# Side-chain changes in a nanobody designed against a *Staphylococcus simiae* HMA domain-containing protein

The target is an HMA domain-containing protein from *Staphylococcus simiae*.

Target sequence: MTIAELKLEPLTCPSCIKKINSSLRKIEGVENGSIDIRFNSSKVFTTFDPQKVNITTIVNNIEKLGYPVERYRLKTKM

Starting nanobody (the binder), numbered sequentially like the target: QVQLQESGGGLVQAGGSLRLSCVASGRTSRITYSVWFRQAPGKERKFVAAIYSGSTTYAESVKGRFTISRDNAKNTVHLQMNSLKPEDTAVYYCHSQLEGEEQVYWGKGTQVTVSS

A model of the two together, with the target as the first chain:
Amino acid sequence: MTIAELKLEPLTCPSCIKKINSSLRKIEGVENGSIDIRFNSSKVFTTFDPQKVNITTIVNNIEKLGYPVERYRLKTKM
Amino acid sequence: QVQLQESGGGLVQAGGSLRLSCVASGRTSRITYSVWFRQAPGKERKFVAAIYSGSTTYAESVKGRFTISRDNAKNTVHLQMNSLKPEDTAVYYCHSQLEGEEQVYWGKGTQVTVSS
């Protein structure tokens, strides 16, 4: 499993949290319980199975909602 | 420094075509994914199209008219825009990642104006 930390352009409304969460929960290979959206820092944390989905799919699903990703970092989970 | 350079914008009549290009300068690293956004005056920036790992995604408003493609030999991403409408008028921005980098870069934008 891989942990993604994505830094987005500043989020301006609380409804983006629900939209991002809903979009990511539909992706096969994303751990739904791992989705953590931090509004104040405009960061998204999620854990995913790199054999089922890649980071670019996750990024694209966020960006197509209108929320550009500035950068991301990946860490391998135990 | 990495610079994304958009080109190919301009003025065109409705029904016409334009081909936008996005190239990374200052680096030899391959573009791993690329997204086009557009922003009309006084409106929010909106998703247009994306390409990654050979897969493509389009906004509903451009499906069937726009085609995103990648030329790996020239390290360039293209947006072919056909059957243009006045509502396609906007500044078009390339938003791309380079292999081995954690940053996602913006270009400065290229103006597309579609007159009726």

All structures and binding outcomes here are computational predictions, and none has been measured.

## Round 1: Y33F, T57D, H95A, V104A

The variant with Y33F, T57D, H95A and V104A probably binds less strongly than the starting design, the prediction indicates. In that design, binder Tyr33 in CDR1 rests against target Thr56 and Val59, while binder Thr57 in CDR2 only grazes the target. In CDR3, His95 hydrogen-bonds to target Glu63 and the Val69 backbone, and Val104 lies against target Val69 and Glu70.

The variant has no reliable modelled pose. Alanine cannot form the histidine's side-chain bonds and offers less surface than valine, which may contribute. The starting sequence remains the working design.

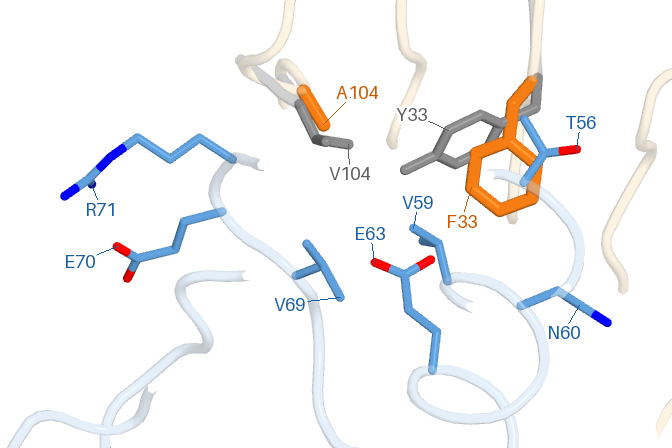
Y33F and V104A, overlaid on the earlier pose near target Val59 and Val69, with old side chains gray, new ones orange and target residues blue. The close-ups each come from a single predicted structure, whose polar contacts are dashed; some don't hold up in repeat predictions, and the text doesn't count them.

## Round 2: Y33H, V35P, Y52I, E102D

The Y33H, V35P, Y52I, E102D mutant looks like a step backward in the model. Beforehand, binder Tyr52 in CDR2 lies against target Thr56 and Asn60. Binder Glu102 in CDR3 pairs its backbone with target Tyr72 and forms a salt bridge with Arg73.

No dependable pose emerges, so the cause is uncertain. Both tyrosine replacements reduce contact surface, and proline may disturb the strand at binder position 35, which itself scarcely reaches target Glu63. The changes are dropped.

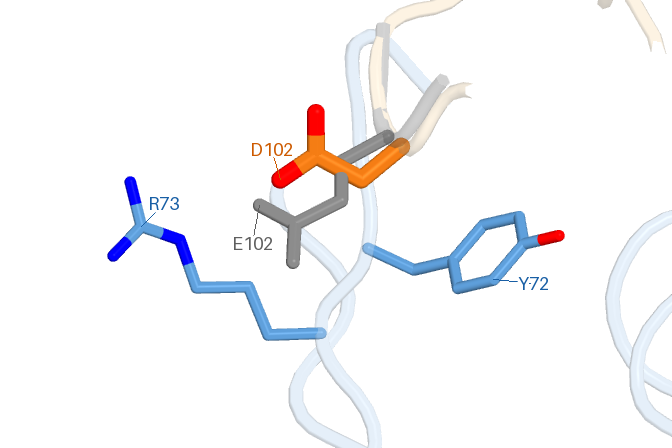
E102D beside target Tyr72 and Arg73.

## Round 3: A50L, Y52K, E102A, V104S

Together, A50L, Y52K, E102A and V104S are predicted to be highly unfavorable for binding. The variant cannot be placed with confidence. Alanine at binder position 102 removes the charge that paired with target Arg73, and serine puts a small polar group against target Val69. Leucine may also crowd target Asn60, which binder Ala50 just brushes. None is kept.

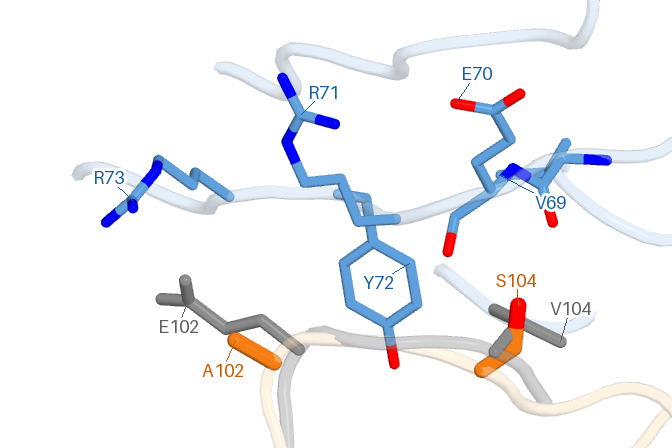
E102A and V104S, overlaid on the earlier pose along target Val69 to Arg73.

## Round 4: Y33R

Y33R, within the binding region of CDR1, strongly favors predicted binding to the target. Like tyrosine, binder Arg33 lies against Thr56 and Val59 of the target helix, but it adds a salt bridge to Glu63. Arginine appears to suit this site because its long hydrocarbon stem preserves the packing while its charged tip reaches the acid. Y33R enters the working design.

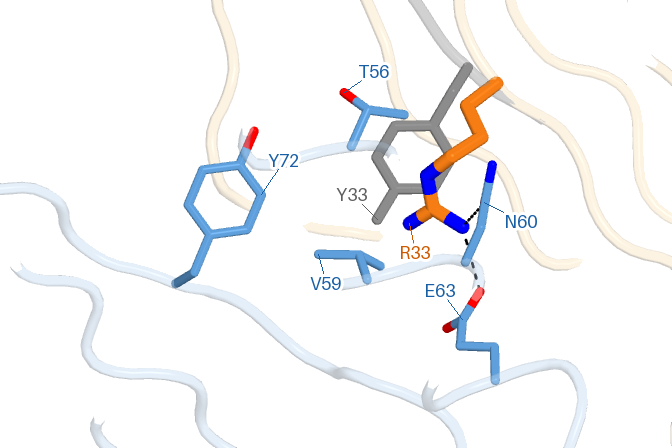
Y33R near target Thr56, Val59 and Glu63.

## Round 5: R33F, Y52N, Q103H, V104F

For R33F, Y52N, Q103H and V104F, the prediction is a large impairment. In the working design, binder Tyr52 hydrogen-bonds to target Asn54 and Thr57, and binder Gln103 to the backbone of target Glu70. The variant yields no trustworthy pose. Phenylalanine at position 33 cannot keep the salt bridge to target Glu63, a plausible cost, although the four effects cannot be separated. The set is discarded.

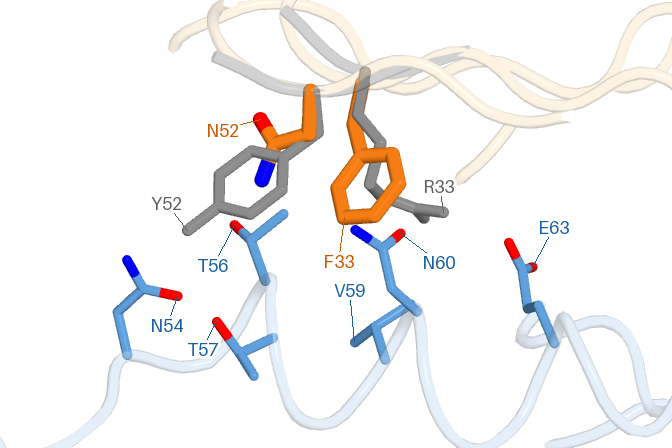
R33F and Y52N, overlaid on the earlier pose near target Asn54, Thr56 and Glu63.

## Round 6: Y52F, T57N, H95F, E102D

The variant with Y52F, T57N, H95F and E102D is expected to bind much less strongly. Binder Phe52 contacts target Thr56 and Tyr72 but loses the tyrosine's hydrogen bonds, while binder Asn57 gains one to target Lys64.

CDR3 loosens considerably. Phe95 cannot bond to target Glu63 or Val69 and only skims Pro68, and Asp102 loses the backbone pairing with target Tyr72. Binder Gln103 also lets go of target Glu70, and Val104 of target Val69. These losses probably outweigh the new contacts, and the working design stands.

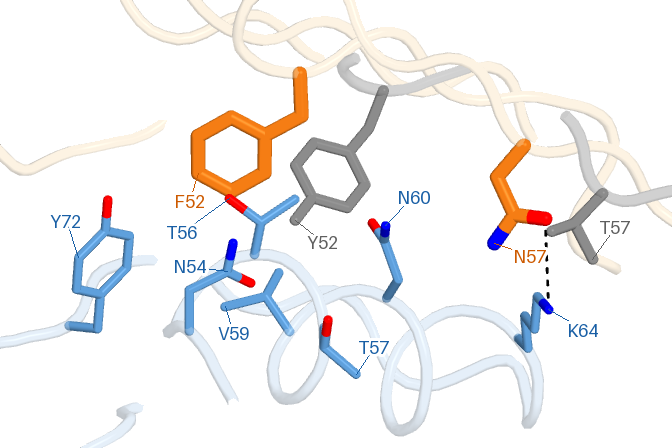
Y52F and T57N near target Thr56, Lys64 and Tyr72.

## Round 7: V35H, Y52L, E102I, Q103Y

The V35H, Y52L, E102I, Q103Y mutant looks like a large step backward in the calculation. With no credible pose, its contacts are unknown. Leucine cannot make the hydrogen bonds of binder Tyr52 to target Asn54 and Thr57, and histidine and tyrosine add bulk near target Glu63 and Glu70. Nothing is carried forward.

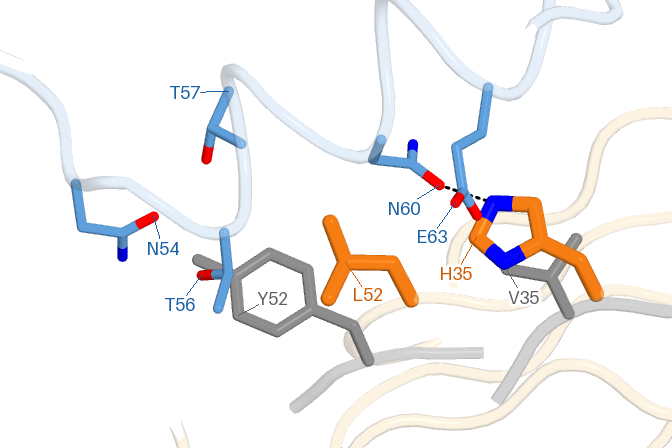
Y52L and V35H near target Asn54, Thr56 and Glu63.

## Round 8: V104F

V104F is predicted to be favorable for binding. Binder Phe104 keeps the valine's backbone hydrogen bond to target Glu70 and its packing with Val69 and Glu70, and now also reaches Val59 and Tyr72. The ring seems to fill a largely nonpolar space between the target's helix and strand.

Binder Gln97 loses its packing with target Tyr72, and Gln103 its bond to target Glu70, yet the balance is positive. V104F is kept, showing that a change in a losing combination (round 5) can help on its own.

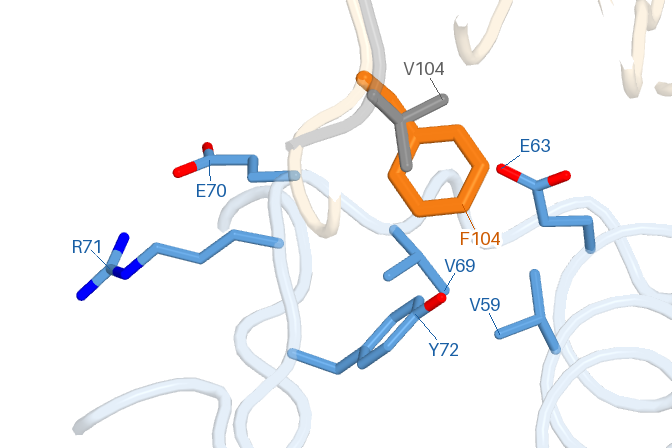
V104F among target Val59, Val69, Glu70 and Tyr72.

## Round 9: E102D

E102D, within the binding region of CDR3, disfavors binding in the model. Binder Asp102 keeps the same backbone hydrogen bond and packing with target Tyr72 as glutamate, so the contacts do not explain the decline. Glu102 stays.

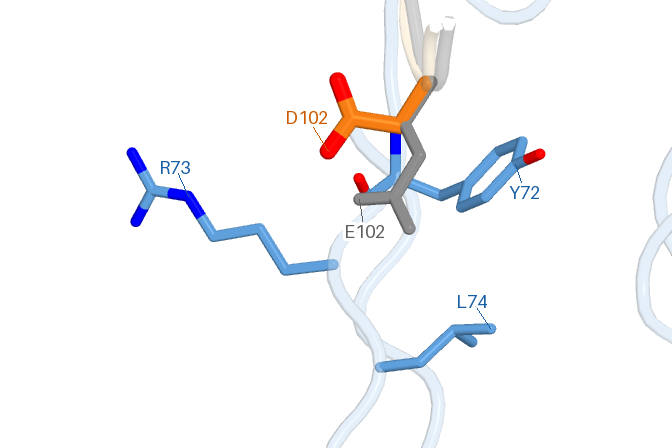
E102D near target Tyr72, Arg73 and Leu74.

## Round 10: S53D, L98F, E101D, Q103N

For S53D, L98F, E101D and Q103N, the computed outcome is a probable improvement. Binder positions 53 and 98 make no stable target contact before or after. Asp101 loses a faint touch on target Tyr72, and Asn103 grazes target Glu70 and Arg71 as glutamine did.

The gains appear elsewhere: binder Thr57 now hydrogen-bonds to target Asn60 and lies against Lys64, and binder Gln97 again packs with target Tyr72. An indirect effect on loop shape is possible, but no single change can be credited. All four join the working design.

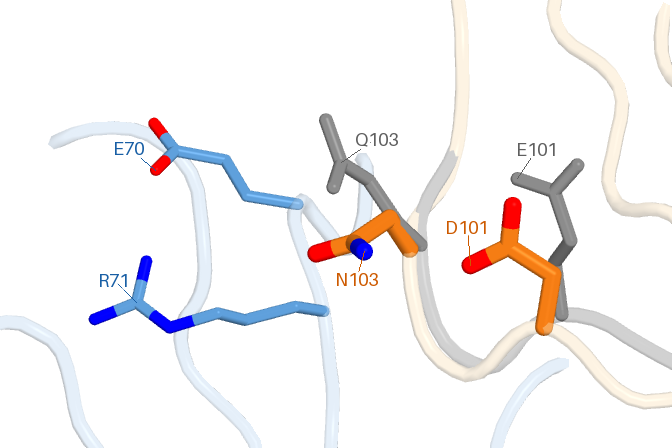
Q103N and E101D near target Glu70 and Arg71.

## Round 11: R33I, V35M, Y52R, T57L

The variant with R33I, V35M, Y52R and T57L probably binds far less strongly, according to the prediction. In the working design, binder Arg33, Tyr52 and Thr57 each hydrogen-bond to target Asn60. Isoleucine and leucine cannot supply such side-chain bonds, and isoleucine also forfeits the salt bridge to target Glu63. This loss of polar partners may be why no convincing pose is found. The set is dropped.

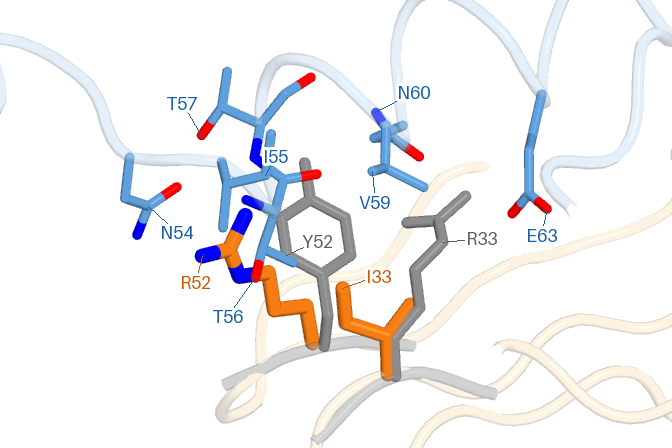
R33I and Y52R, overlaid on the earlier pose near target Thr56, Asn60 and Glu63.

## Round 12: A50H, Q97M, E102Q, F104K

The A50H, Q97M, E102Q, F104K mutant looks like a major setback in the model, which gives it no firm pose. Lysine introduces a charge where binder Phe104 covered target Val59, Val69 and Tyr72, and methionine is a poor substitute for the hydrogen bond from binder Gln97 to target Tyr72. Either could contribute, as could the added bulk at position 50. The working design is unchanged.

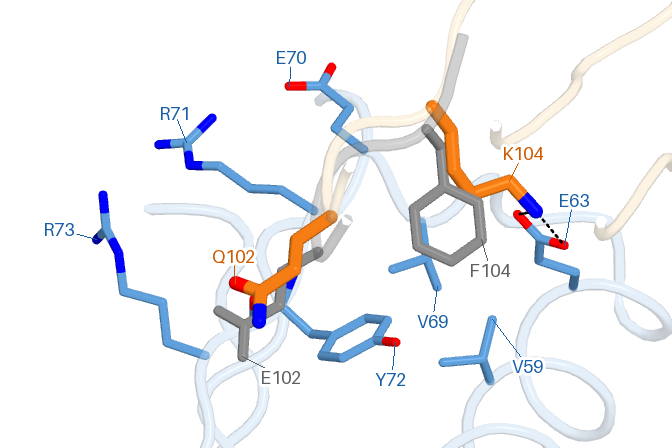
F104K and E102Q near target Val59, Val69 and Tyr72.

## Round 13: Y52N, T57E, E102Q, F104V

Combined, Y52N, T57E, E102Q and F104V are computed to be very unfavorable for binding. Binder Asn52 keeps a hydrogen bond to target Asn60 but loses the tyrosine's packing. Glu57 trades its predecessor's bond to Asn60 for a salt bridge with target Lys64, and Gln102 preserves the contacts with target Tyr72.

Binder Val104 no longer reaches target Val59, Arg71 or Tyr72, and framework Phe47 loses contact with target Glu63. Given round 8, the missing ring probably explains part of the decline. None is retained.

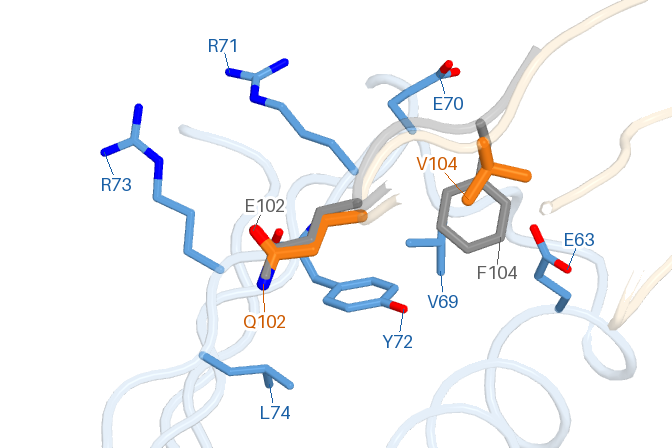
F104V and E102Q along target Val69 to Leu74.

## Round 14: T57N

T57N, within the binding region of CDR2, has a roughly neutral predicted influence on binding. Binder Thr57 hydrogen-bonds to target Asn60 and rests on Lys64, whereas asparagine only brushes Asn60. Those contacts therefore seem to add little here. The working design keeps threonine.

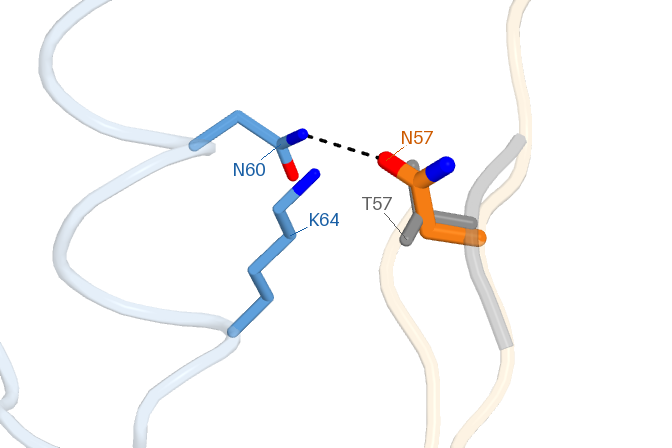
T57N near target Asn60 and Lys64.

## Round 15: R30S

For R30S, the prediction is a probable wash. Neither arginine nor serine at this CDR1 position makes a lasting contact with the target, which fits the lack of effect. Binder Arg30 stays.

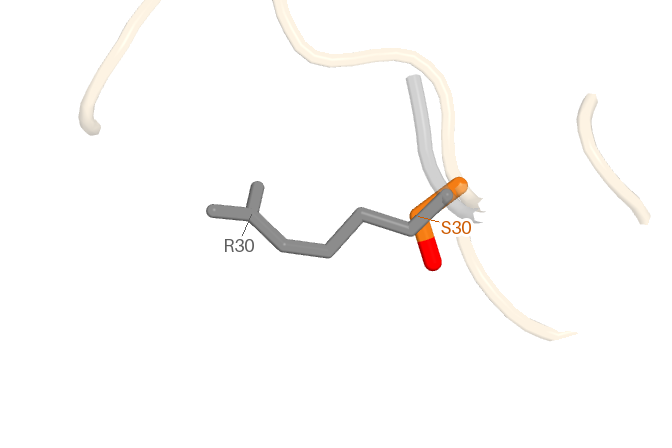
R30S, with no target residue close enough to be drawn.

## Round 16: T32F, T57S, Q97D, F104L

The variant with T32F, T57S, Q97D and F104L is expected to bind less strongly. Binder Phe32 gains contact with target Thr56, and binder Tyr52 gains a hydrogen bond to target Asn54. Ser57 stays against target Lys64 but loses the bond to Asn60.

In CDR3, Asp97 gives up target Tyr72, and Leu104 falls short of target Val59 and Arg71. Binder Phe47, Tyr52 and His95 also lose some packing. The shorter CDR3 side chains plausibly cost more than the additions return, and the set is discarded.

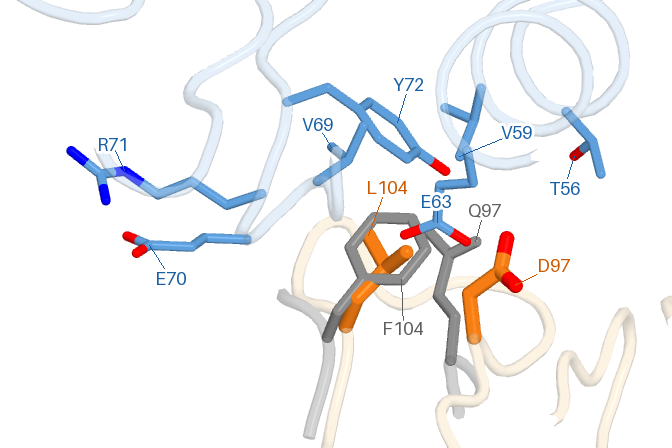
F104L and Q97D near target Val59, Val69 and Tyr72.

## Round 17: R33K, A50T, Y52M, N103Y

The R33K, A50T, Y52M, N103Y mutant looks like a large step backward in the prediction. Binder Lys33 keeps the salt bridge to target Glu63 but loses arginine's packing along the helix and its hydrogen bond to Asn60. Met52 packs against target Thr56 and Asn60 without a hydrogen bond, and binder Thr57 loses its contacts too.

Thr50 still only grazes target Asn60, while Tyr103 gains packing with target Arg71. The result suggests that charge alone is insufficient at position 33, although R33K is not tested alone. The changes are dropped.

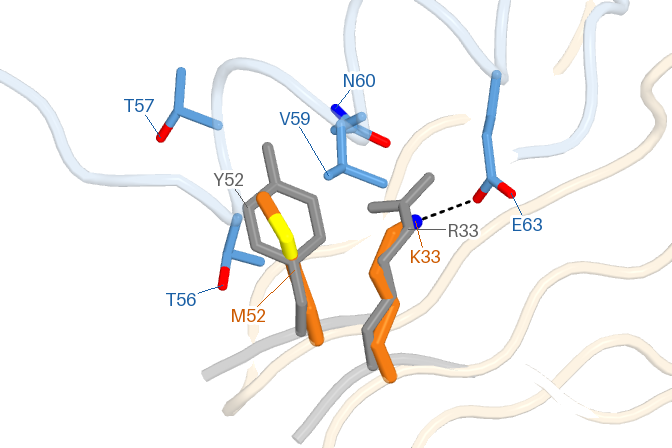
R33K and Y52M near target Thr56, Asn60 and Glu63.

## Round 18: T32I, Y52D, T57N, E102T

Together, T32I, Y52D, T57N and E102T are predicted to be favorable for binding. Binder Thr102 retains the backbone pairing and packing with target Tyr72 and adds a hydrogen bond to that residue's backbone, presumably through its hydroxyl.

Binder Ile32, like threonine, makes no stable target contact. Asp52 keeps target Thr56 but leaves Asn60, while Asn57 keeps the bond to Asn60 but leaves Lys64. Binder Gln97 loses its packing with target Tyr72. The new bond is a plausible source of the gain, but it is not isolated. All four enter the working design.

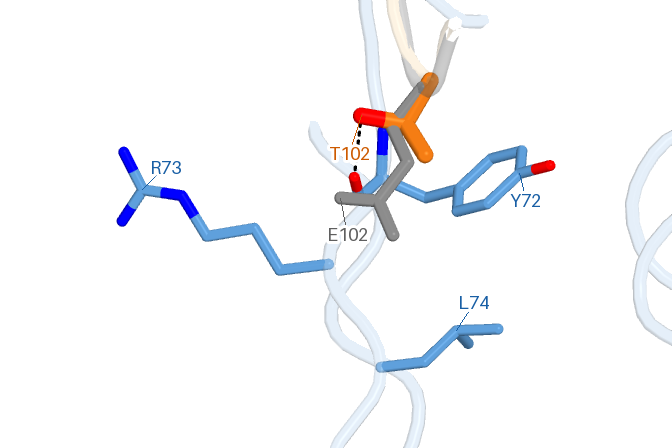
E102T near target Tyr72, Arg73 and Leu74.

## Round 19: N57D, Q97D, T102E, F104L

N57D, Q97D, T102E and F104L, all within the binding region, together disfavor modelled binding. Binder Asp57 adds a salt bridge to target Lys64, Glu102 reaches target Arg73, and Arg33 gains packing on the helix.

However, Glu102 lacks threonine's extra bond to target Tyr72, Asp97 loses glutamine's bond to the same residue, and Leu104 withdraws from target Val59 and Arg71. Binder Asp52 and His95 also lose packing. As in round 16, the weaker hold of CDR3 seems to dominate, and the set is not adopted.

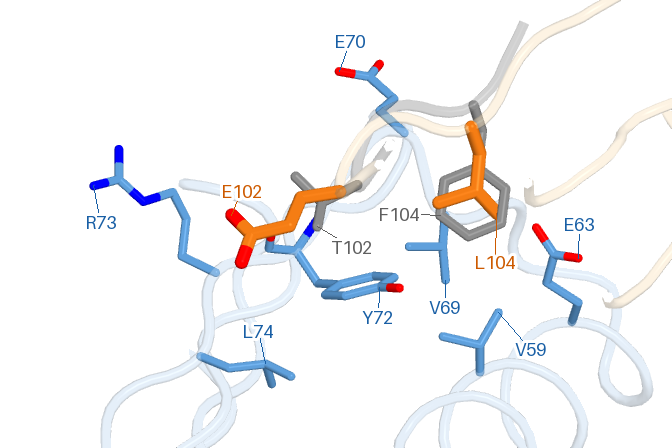
F104L and T102E near target Val59, Val69 and Tyr72.

## The final design

The best design is that of round 18, carrying T32I, Y33R, Y52D, S53D, T57N, L98F, E101D, E102T, Q103N and V104F. Its modelled interface is confident, and it is predicted to bind far better than the start.

Final sequence: QVQLQESGGGLVQAGGSLRLSCVASGRTSRIIRSVWFRQAPGKERKFVAAIDDGSTNYAESVKGRFTISRDNAKNTVHLQMNSLKPEDTAVYYCHSQFEGDTNFYWGKGTQVTVSS

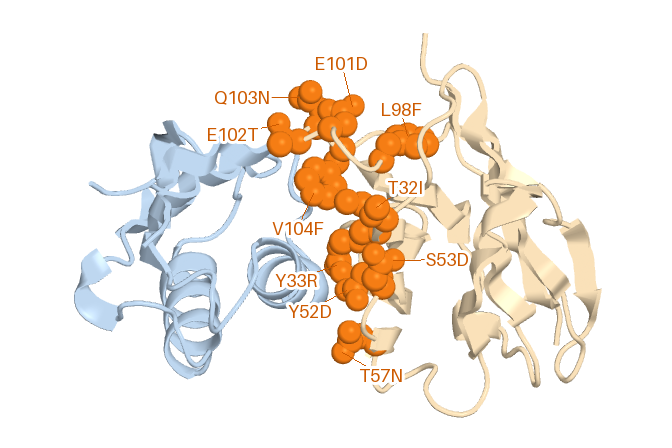
The final complex, with the target pale blue, the binder pale orange and side chains that differ from the start as orange spheres.

## What the target wants from a binder

The predictions favor a binder that holds both the target helix from Thr56 to Lys64 and the stretch from Pro68 to Tyr72. The clearest preferences, each shown by a single change, are arginine at binder position 33, which packs on the helix and pairs with target Glu63, and phenylalanine at 104, which spans target Val59, Val69 and Tyr72.

Support is less direct for keeping polar partners in CDR3: His95 for target Glu63 and Val69, and Gln97 and Thr102 for target Tyr72. The backbones at binder positions 102 and 104 pair with the target strand. Framework Phe37, Phe47 and Trp106, never varied, supply aromatic packing around target Glu63, Lys64 and Pro68, and Trp106 also hydrogen-bonds to target Glu9. CDR2 appears more tolerant, accepting aspartate at 52 in one combination and threonine or asparagine at 57.

The predictions disfavor aspartate at 102 and every tested combination that replaces Arg33, His95, Gln97 or Phe104. A new salt bridge to target Lys64 does not make up for the accompanying losses in either variant that forms one.